The target was an HTH marR-type domain-containing protein from Pseudomonadota.

Target sequence: MTQAARTRPAPIPDVANEDQPEAGYSPVRPAQESSSRQESPALEAPSREIASREPRDEAPPHYDLIELLFFAYRDFVADPDRILAEYGFGRAHHRVLHFVDRNPGLTIAELLDILRITKQSLNRVLKELIEQGYIAQRTGTSDRRHRLLTCTPQGRALAQRLAGVQGERVRRALAEVGPALREPAGRFLLAMIEPEERAAVSRLIGGGDPAGEIPAESPLGRPAGAGARP

Starting minibinder sequence: GKPISFSPLSKEQKKLLKKIAVEYGVLDPDAEVSDDGMIDFKGTAEQQVKVYDQAIKEDPEIREKLLKMGEEYAEVAYEENNGKPVDFDN

This is the structural model for those sequences.
């Protein structure tokens, strides 16, 4: 890939549901894994395997990690999909709800940078979320070109319900592997992100509360104009 | 959960919301509302979503008022982040 002049290579899907498993792909391949317990016979490599070490493209592409990422993602999104279906929503609605809930006052431009979808796709999703009362939008006071976004109380509750089922899966996985692996797993995932985007992503993540608590000074409980008593 | 001010709702709308919140187990039946209309919902996010869904089903005007609350919050939240809640240049 020769992206020497520009570092904007990532094609971002503009459809919400592009992660379908490939047709004909068996989801249950490890049912007989135990039959591969060919532990340890001292299988000496034949001398001809020396030729297979030539540096061409002999290294396998880490299919185990590639496929683990696919299956982990499949199950990770399946949990919120069940909730989203109750509302007629899809993964794009979920992503918008999530980042707006985590970043109140987010502009449309900033949300497009996060999601890497077309403006047309975002506007379609936002229209539905606004019309159903999950997201509020207004023009910025100091800069009327900005469209500022928040979740309503209804939208925050839904976003947190969705985050809750995903958080539970993360919690169970961390409990299985042990707390010492939390930081290395995060480092691995960060390394999978485009190098030039890692600083921005880290700032976005660090701007929120990693523990998932609602900010103590959330204005939803006390809007300055509405909740103040003179 | 954090308390939420529902002062934009009418007295009747607040009464409806509280009734439904009690029915869904996210508010104690004898819970008192503070003078400024603060309500502290308990329970899971799933239970709270159902309270809002049911309240809006019974009185759709509540949806419009919750939207206005969000619009007011959007500007306050933006200003609290110095106008730049996310900075991808940094």
């Amino acid at each position: 890939m020769t992206q020497a002049a520009r570092t904007r290579p990532a094609p971002i899907p503009d459809v919400a549901n592009e992660d379908q498993p490939e047709a004909g792909y068996s989801p249950v391949r490890p049912a007989q894994e135990s039959s591969s317990r060919q532990e340890s016979p001292a299988l000496e490599a034949p001398s001809r395997e020396i030729a297979s070490r030539e540096p061409r493209d002999e290294a396998p592409p880490h299919y185990d990690l590639i496929e683990l990422l696919f299956f982990a993602y499949r199950d990770f999104v399946a949990d919120p999909d069940r909730i989203l279906a109750e509302y007629g929503f899809g993964r794009a609605h979920h992503r918008v709800l999530h980042f707006v809930d985590r970043n109140p006052g987010l502009t449309i431009a900033e949300l497009l940078d996060i999601l890497r979808i077309t403006k047309q796709s975002l506007n379609r999703v936002l229209k539905e979320l606004i019309e159903q009362g999950y997201i509020a939008q207004r023009t910025g006071t100091s800069d009327r070109r900005h469209r500022l976004l928040t979740c309503t109380p209804q939208g925050r509750a839904l976003a947190q319900r969705l985050a809750g089922v995903q958080g539970e899966r993360v919690r169970r996985a961390l409990a299985e592997v042990g707390p010492a692996l939390r930081e290395p797993a995060g480092r691995f995932l960060l390394a999978m992100i485009e190098p030039e985007e890692r600083a921005a992503v880290s700032r976005l993540i660090g701007g929120g509360d990693p523990a998932g608590e609602i900010p103590a000074e959330s204005p939803l409980g006390r809007p300055a104009g509405a909740g103040a008593r003179p | 959960g954090k308390p939420i001010s529902f002062s934009p709702l009418s007295k009747e709308q607040k009464k409806l919301l509280k009734k439904i919140a009690v029915e869904y187990g996210v508010l104690d039946p004898d819970a008192e509302v503070s003078d400024d209309g603060m309500i502290d919902f308990k329970g899971t996010a799933e239970q709270q979503v159902k309270v809002y869904d049911q309240a809006i089903k019974e009185d759709p005007e509540i949806r419009e008022k919750l939207l206005k609350m969000g619009e007011e919050y959007a500007e306050v939240a933006y200003e609290e982040n110095n106008g730049k809640p996310v900075d991808f240049d940094n």

All structures and binding outcomes described here were computed predictions, not measurements.

## Mutant 1: Y52S, A77L, D87Y

In the starting binder, Y52 in helix 2 lay against target P153, Q154 and A157, A77 in helix 3 touched target P104, and the backbone of loop residue D87 hydrogen-bonded to target R203. The binder bearing Y52S, A77L and D87Y was predicted to underperform the starting design by a wide margin. It could not be placed reliably on the target, no single change could be blamed, and the starting design was retained.

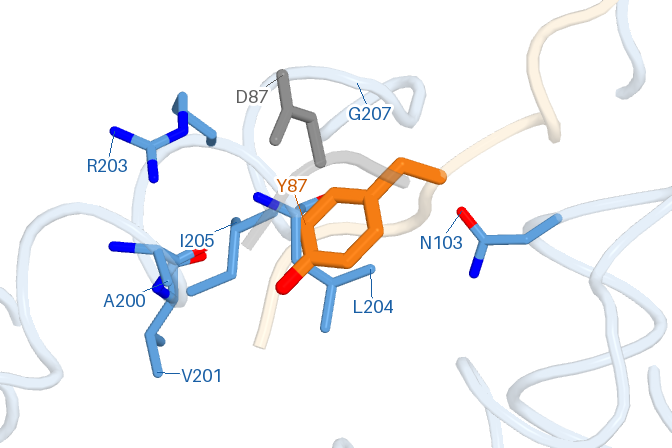
Binder change D87Y on the earlier design's pose near target A200, R203 and L204, with the old side chain gray, the new one orange and target residues blue. Here and below, any dashes link polar atoms that lie close in one sampled model; only those that persist from model to model count as bonds in the text.

## Mutant 2: V49T

Binder V49, in helix 2, rested against A157, L158 and R161 of a target helix. Following V49T, the binder was expected to bind more tightly, and it became the best design so far. T49 kept the same neighbors, while binder D87 lost its bond to target R203 and binder F88 left target I114. Threonine resembles valine in shape but adds a hydroxyl, which may have suited a site bordered by a charged arginine.

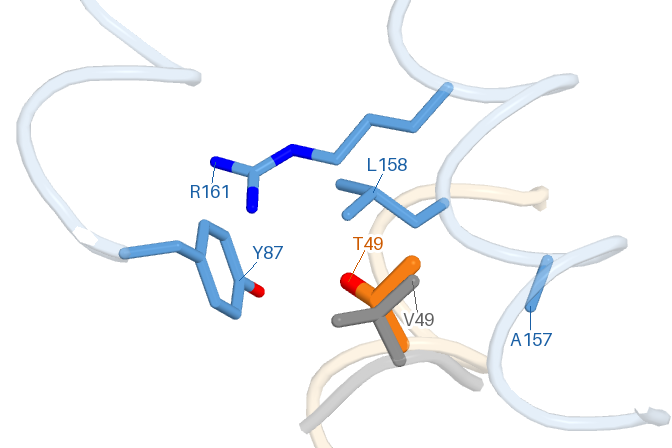
Binder change V49T with target Y87, A157, L158 and R161.

## Mutant 3: E71L, Y73D, N81H

In binder helix 3, E71 touched target A136, Y73 met target P104, T150, I214 and P215, and N81 hydrogen-bonded to the backbone of target P104. In the prediction, E71L, Y73D and N81H together seemed strongly unfavorable to binding when placed in the best design so far, and they were dropped. The binder shifted, with L71 lying along target A136, Q137 and R138, but D73 only grazed target T150 and C151, and H81 only brushed target P104. Losing the aromatic packing and the hydrogen bond may have outweighed anything the leucine added.

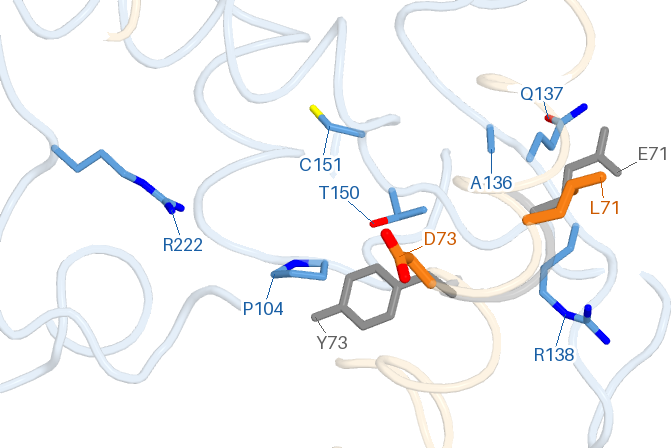
Binder changes Y73D and E71L with target P104, A136, Q137, R138 and T150.

## Mutant 4: D53N

Binder D53, in helix 2, sat against target Y87 and hydrogen-bonded to it. The binder bearing D53N was computed to fall far short of the best design so far and was discarded. No dependable bound structure emerged. Asparagine is nearly the size of aspartate but neutral, so the site probably depended on the charged carboxylate, a stronger acceptor for a tyrosine hydroxyl.

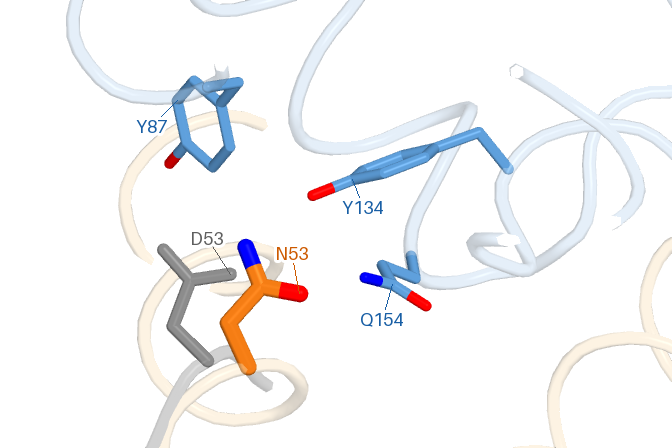
Binder change D53N on the earlier design's pose, with target Y87, Y134 and Q154.

## Mutant 5: M38F, E46L, N82Y

Binder E46, in helix 2, formed a salt bridge with target R161. In the binder's loops, M38 had no consistent target contact and N82 only brushed target E110. Following M38F, E46L and N82Y, the binder was predicted to bind much less tightly than the best design so far, which was retained. The mutant's placement was uncertain. Leucine cannot form a salt bridge, a plausible cause, although the new aromatic residues may also have contributed.

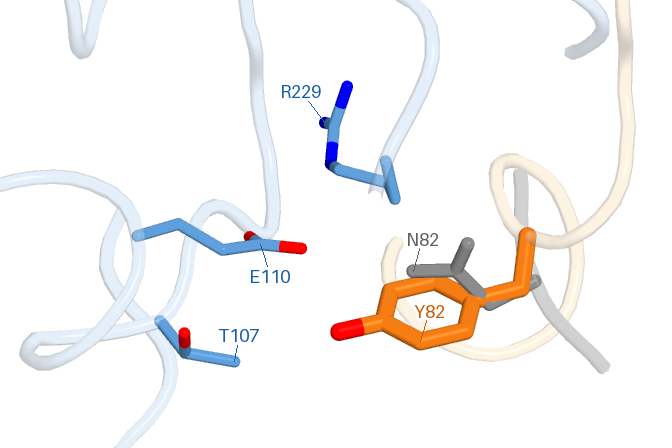
Binder change N82Y on the earlier design's pose, with target T107, E110 and R229.

## Mutant 6: Y52V

Binder Y52, in helix 2, covered P153, Q154 and A157 at the start of a target helix. When modelled in the best design so far, Y52V appeared highly unfavorable to binding, and it was not kept. The mutant had no reliable bound arrangement. Valine was probably too short to cover the surface spanned by the ring, and its branched shape is also less suited to a helix.

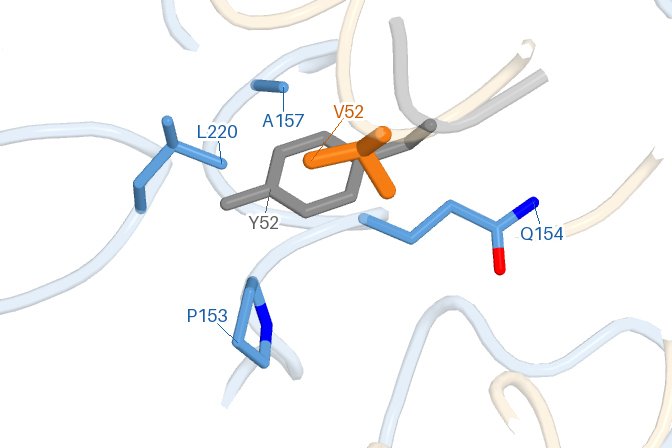
Binder change Y52V with target P153, Q154 and A157.

## Mutant 7: I4F, Y73K

Binder loop residue I4 touched target L220, and Y73 in helix 3 lay against target P104, T150, I214 and P215. The binder bearing I4F and Y73K underperformed the best design so far in the prediction and was set aside. In a shifted pose, F4 met target T152, P153 and R156, and binder F88 reached target D113, I114 and A200. However, K73 scarcely reached target T150, and binder A74 lost target L148. The added loop contacts apparently did not make up for poorer packing along helix 3.

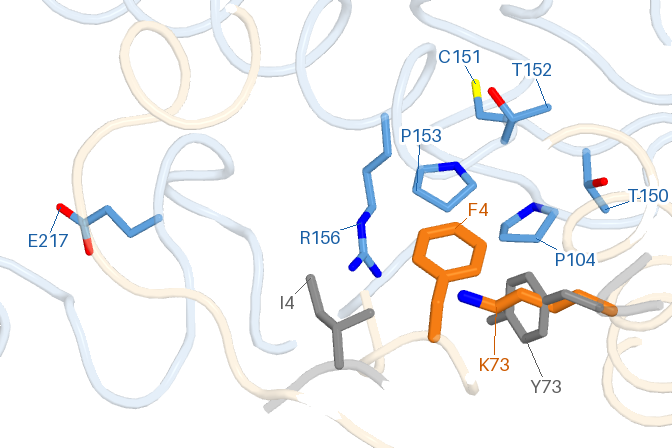
Binder changes Y73K and I4F with target P104, T150, T152, P153 and R156.

## Mutant 8: P8K, L66T, F88A

Binder L66, in helix 3, rested on target P153, while loop residues P8 and F88 had no lasting target contact. Following P8K, L66T and F88A, the binder was expected to bind more tightly than the best design so far, and all three changes were carried forward. T66 still touched target P153 and added a hydrogen bond to target Q154, whereas K8 and A88 made no regular contact. The pose shifted, removing the bond from binder R63 to the target Q132 backbone and the contact of binder E71 with target A136. The threonine hydroxyl offered the most direct explanation for the gain, but L66T was not tested alone.

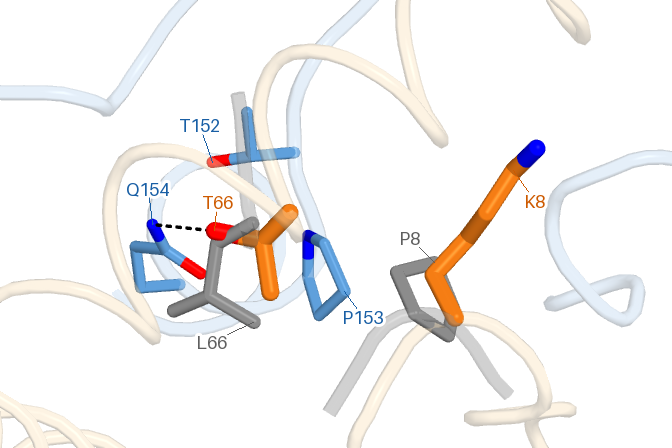
Binder changes L66T and P8K with target T152, P153 and Q154.

## Mutant 9: A77L, N82Q

Binder A77, in helix 3, touched target P104, and loop residue N82 now had no consistent partner. Placed in the best design so far, A77L and N82Q seemed favorable to predicted binding, and both were adopted. L77 stayed on target P104, while Q82 found no stable contact. As the binder shifted, its Y78 gained target R138, its L67 left target G133 and T152, and its A74 left target T150. Leucine may have covered the nonpolar proline ring more fully, although its effect could not be separated from that of N82Q. A77L had also been part of mutant 1, suggesting that the loss there came from the accompanying changes or the different background.

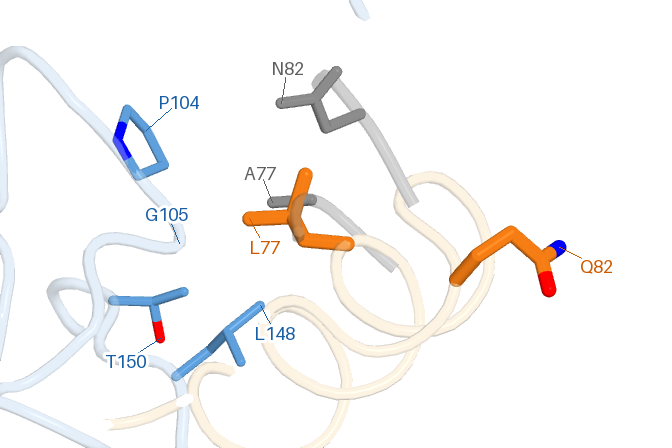
Binder changes A77L and N82Q with target P104, G105, L148 and T150.

## Mutant 10: I4M, R63S, Y73W

Binder loop residue I4 now touched target P153. In helix 3, R63 lay against target Q132 and G133, and Y73 against target P104 and T150. The binder bearing I4M, R63S and Y73W was predicted to perform far below the best design so far and was discarded. In the altered pose, M4 had no persistent contact, S63 and W73 only skimmed the target, and binder M69 lost target P153. Serine may have been too short and tryptophan too bulky to preserve the fit.

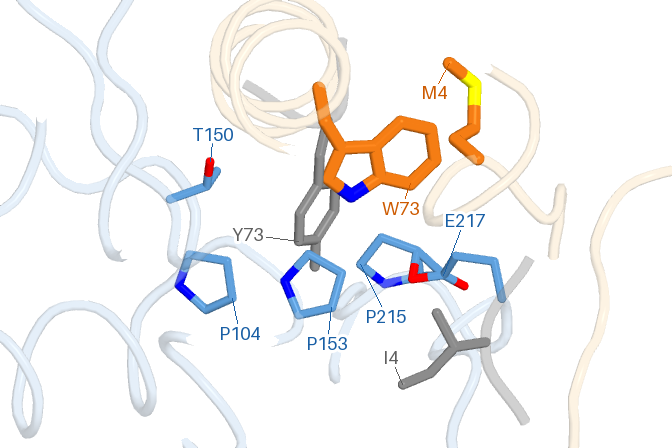
Binder changes Y73W and I4M with target P104, T150 and P153.

## Mutant 11: R63N, Y73T

The same helix 3 residues were changed again: R63, which touched target Q132 and G133, and Y73, which touched target P104 and T150. Following R63N and Y73T, the binder was expected to bind less tightly than the best design so far, and neither change was kept. The binder moved, and N63 hydrogen-bonded to target Q154 and the backbone of target Q132, while T73 retained only target T150. Every replacement of binder Y73 had lost target P104, suggesting that tyrosine fitted this gap particularly well, though it was never changed alone.

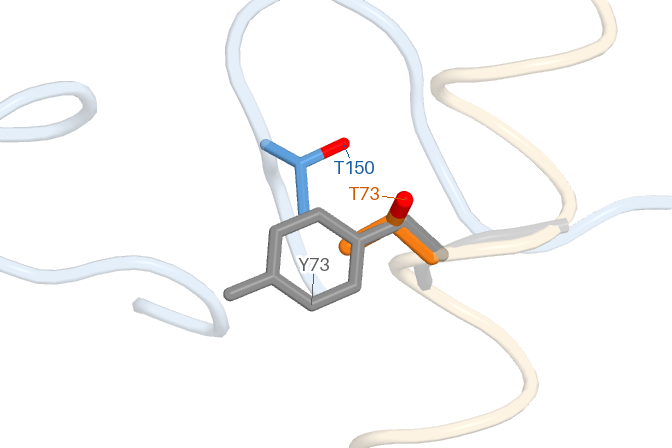
Binder change Y73T beside target T150, with the old binder laid onto the new pose.

## Mutant 12: M38S, Y52S, D87F

Binder Y52 sat on target P153, Q154 and A157. In the binder's loops, M38 lightly touched target G221 and R222, and D87 grazed target A109. M38S, Y52S and D87F appeared strongly unfavorable to binding when modelled in the best design so far, and they were dropped. In a shifted pose, F87 nestled against target N103, L106, E110 and L204, with a backbone hydrogen bond to E110, and binder L67 and Y78 also gained contacts. However, S52 only brushed target Q154, and binder T49, D53 and M69 lost their packing against target L158, Y87 and P153, respectively. In line with Y52V, removing the ring probably loosened helix 2 more than the new contacts could offset.

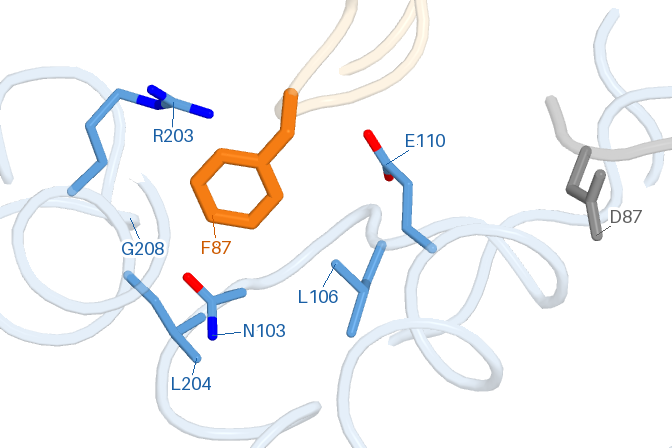
Binder change D87F with target N103, L106, E110 and L204, with the old binder laid onto the new pose.

## Mutant 13: A74E

Binder A74, in helix 3, faced target R138 and L148. The binder bearing A74E was computed to underperform the best design so far by a large margin and was not kept. Its position on the target was unresolved. Although the nearby arginine offered an opposite charge, there was probably too little room for glutamate where a methyl group had fitted.

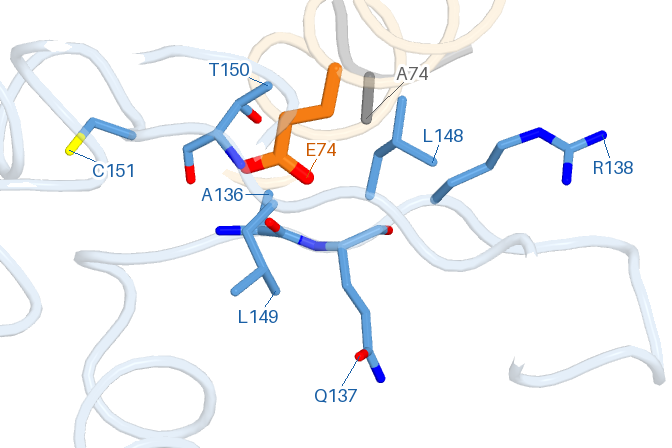
Binder change A74E on the earlier design's pose, with target R138, L148 and T150.

## Mutant 14: G70F, A74Y, V86M

In binder helix 3, the G70 backbone hydrogen-bonded to target T150 and A74 touched target R138 and L148, while loop residue V86 met target T107 and R145. Following G70F, A74Y and V86M, the binder was predicted to bind far less tightly than the best design so far, which stayed in place. No trustworthy complex was obtained. Aromatic rings in place of glycine and alanine would probably hold helix 3 away from the target's strands, although the role of V86M was unknown.

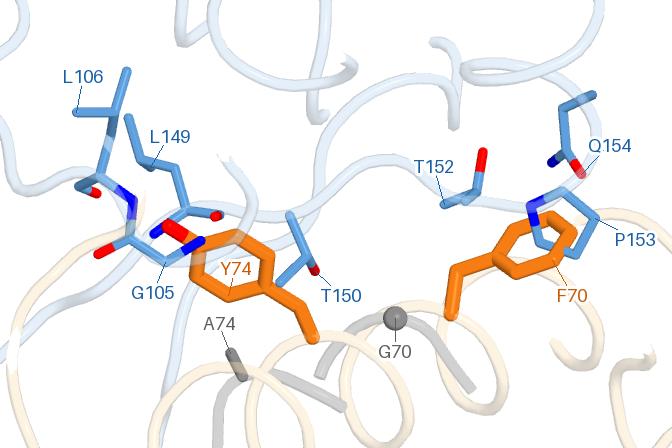
Binder changes A74Y and G70F on the earlier design's pose, with target G105, L149, T150 and T152.

## Mutant 15: P3H, R63T, A74G

Binder loop residue P3 grazed target G221, while in helix 3, R63 touched target Q132 and G133, and A74 touched target R138 and L148. In the best design so far, P3H, R63T and A74G seemed very unfavorable to predicted binding, and they were discarded. The placement was too uncertain to assign contacts. Glycine removes alanine's methyl group and tends to destabilize helices, so position 74 may tolerate neither a smaller nor a larger residue, but the other changes could also have been responsible.

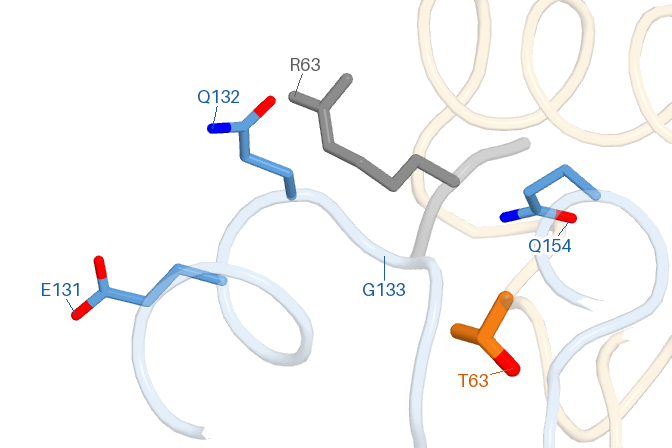
Binder change R63T on the earlier design's pose, with target E131, Q132, G133 and Q154.

## Final design and target preferences

The best design overall was mutant 9, which carried P8K, V49T, L66T, A77L, N82Q and F88A. It was predicted to bind far better than the starting design, and its interface was modelled with confidence.

Final sequence: GKPISFSKLSKEQKKLLKKIAVEYGVLDPDAEVSDDGMIDFKGTAEQQTKVYDQAIKEDPEIREKTLKMGEEYAEVLYEENQGKPVDADN

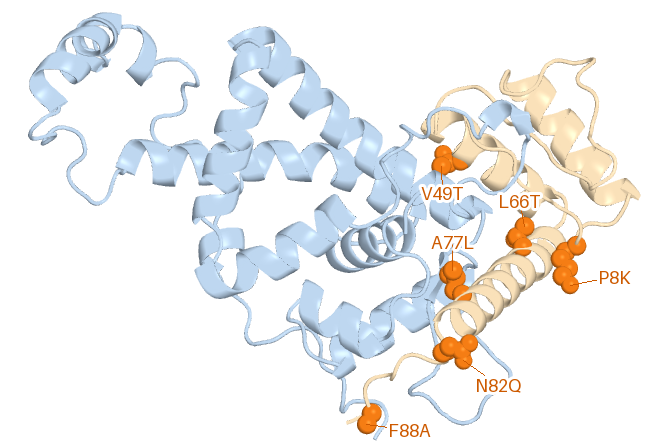
The whole final complex, with the target pale blue, the binder pale orange and the side chains that differ from the start as orange spheres.

The predictions favored an interface carried by binder helices 2 and 3. In helix 2, single changes supported an aromatic Y52 over target P153, Q154 and A157, a charged D53 facing target Y87, and a small polar T49, which hydrogen-bonded to target R161 in the final model. Support for the salt bridge from binder E46 to target R161 came only from a combined mutant.

In helix 3, the predictions favored small residues at G70, beside target T150, and at A74, against target R138 and L148. They also favored a long R63 over target Q132 and G133, a hydrogen-bonding T66 at target Q154, Y73 spanning target P104 and T150, and a nonpolar L77 on target P104. Of these binder positions, only 74 was changed alone, so the other preferences were less certain.

The predictions argued against shrinking binder Y52, neutralizing D53, replacing Y73 or adding bulk at positions 70 and 74. New hydrophobic contacts from the binder's loops did not rescue mutants in which the helices had lost their packing against the target.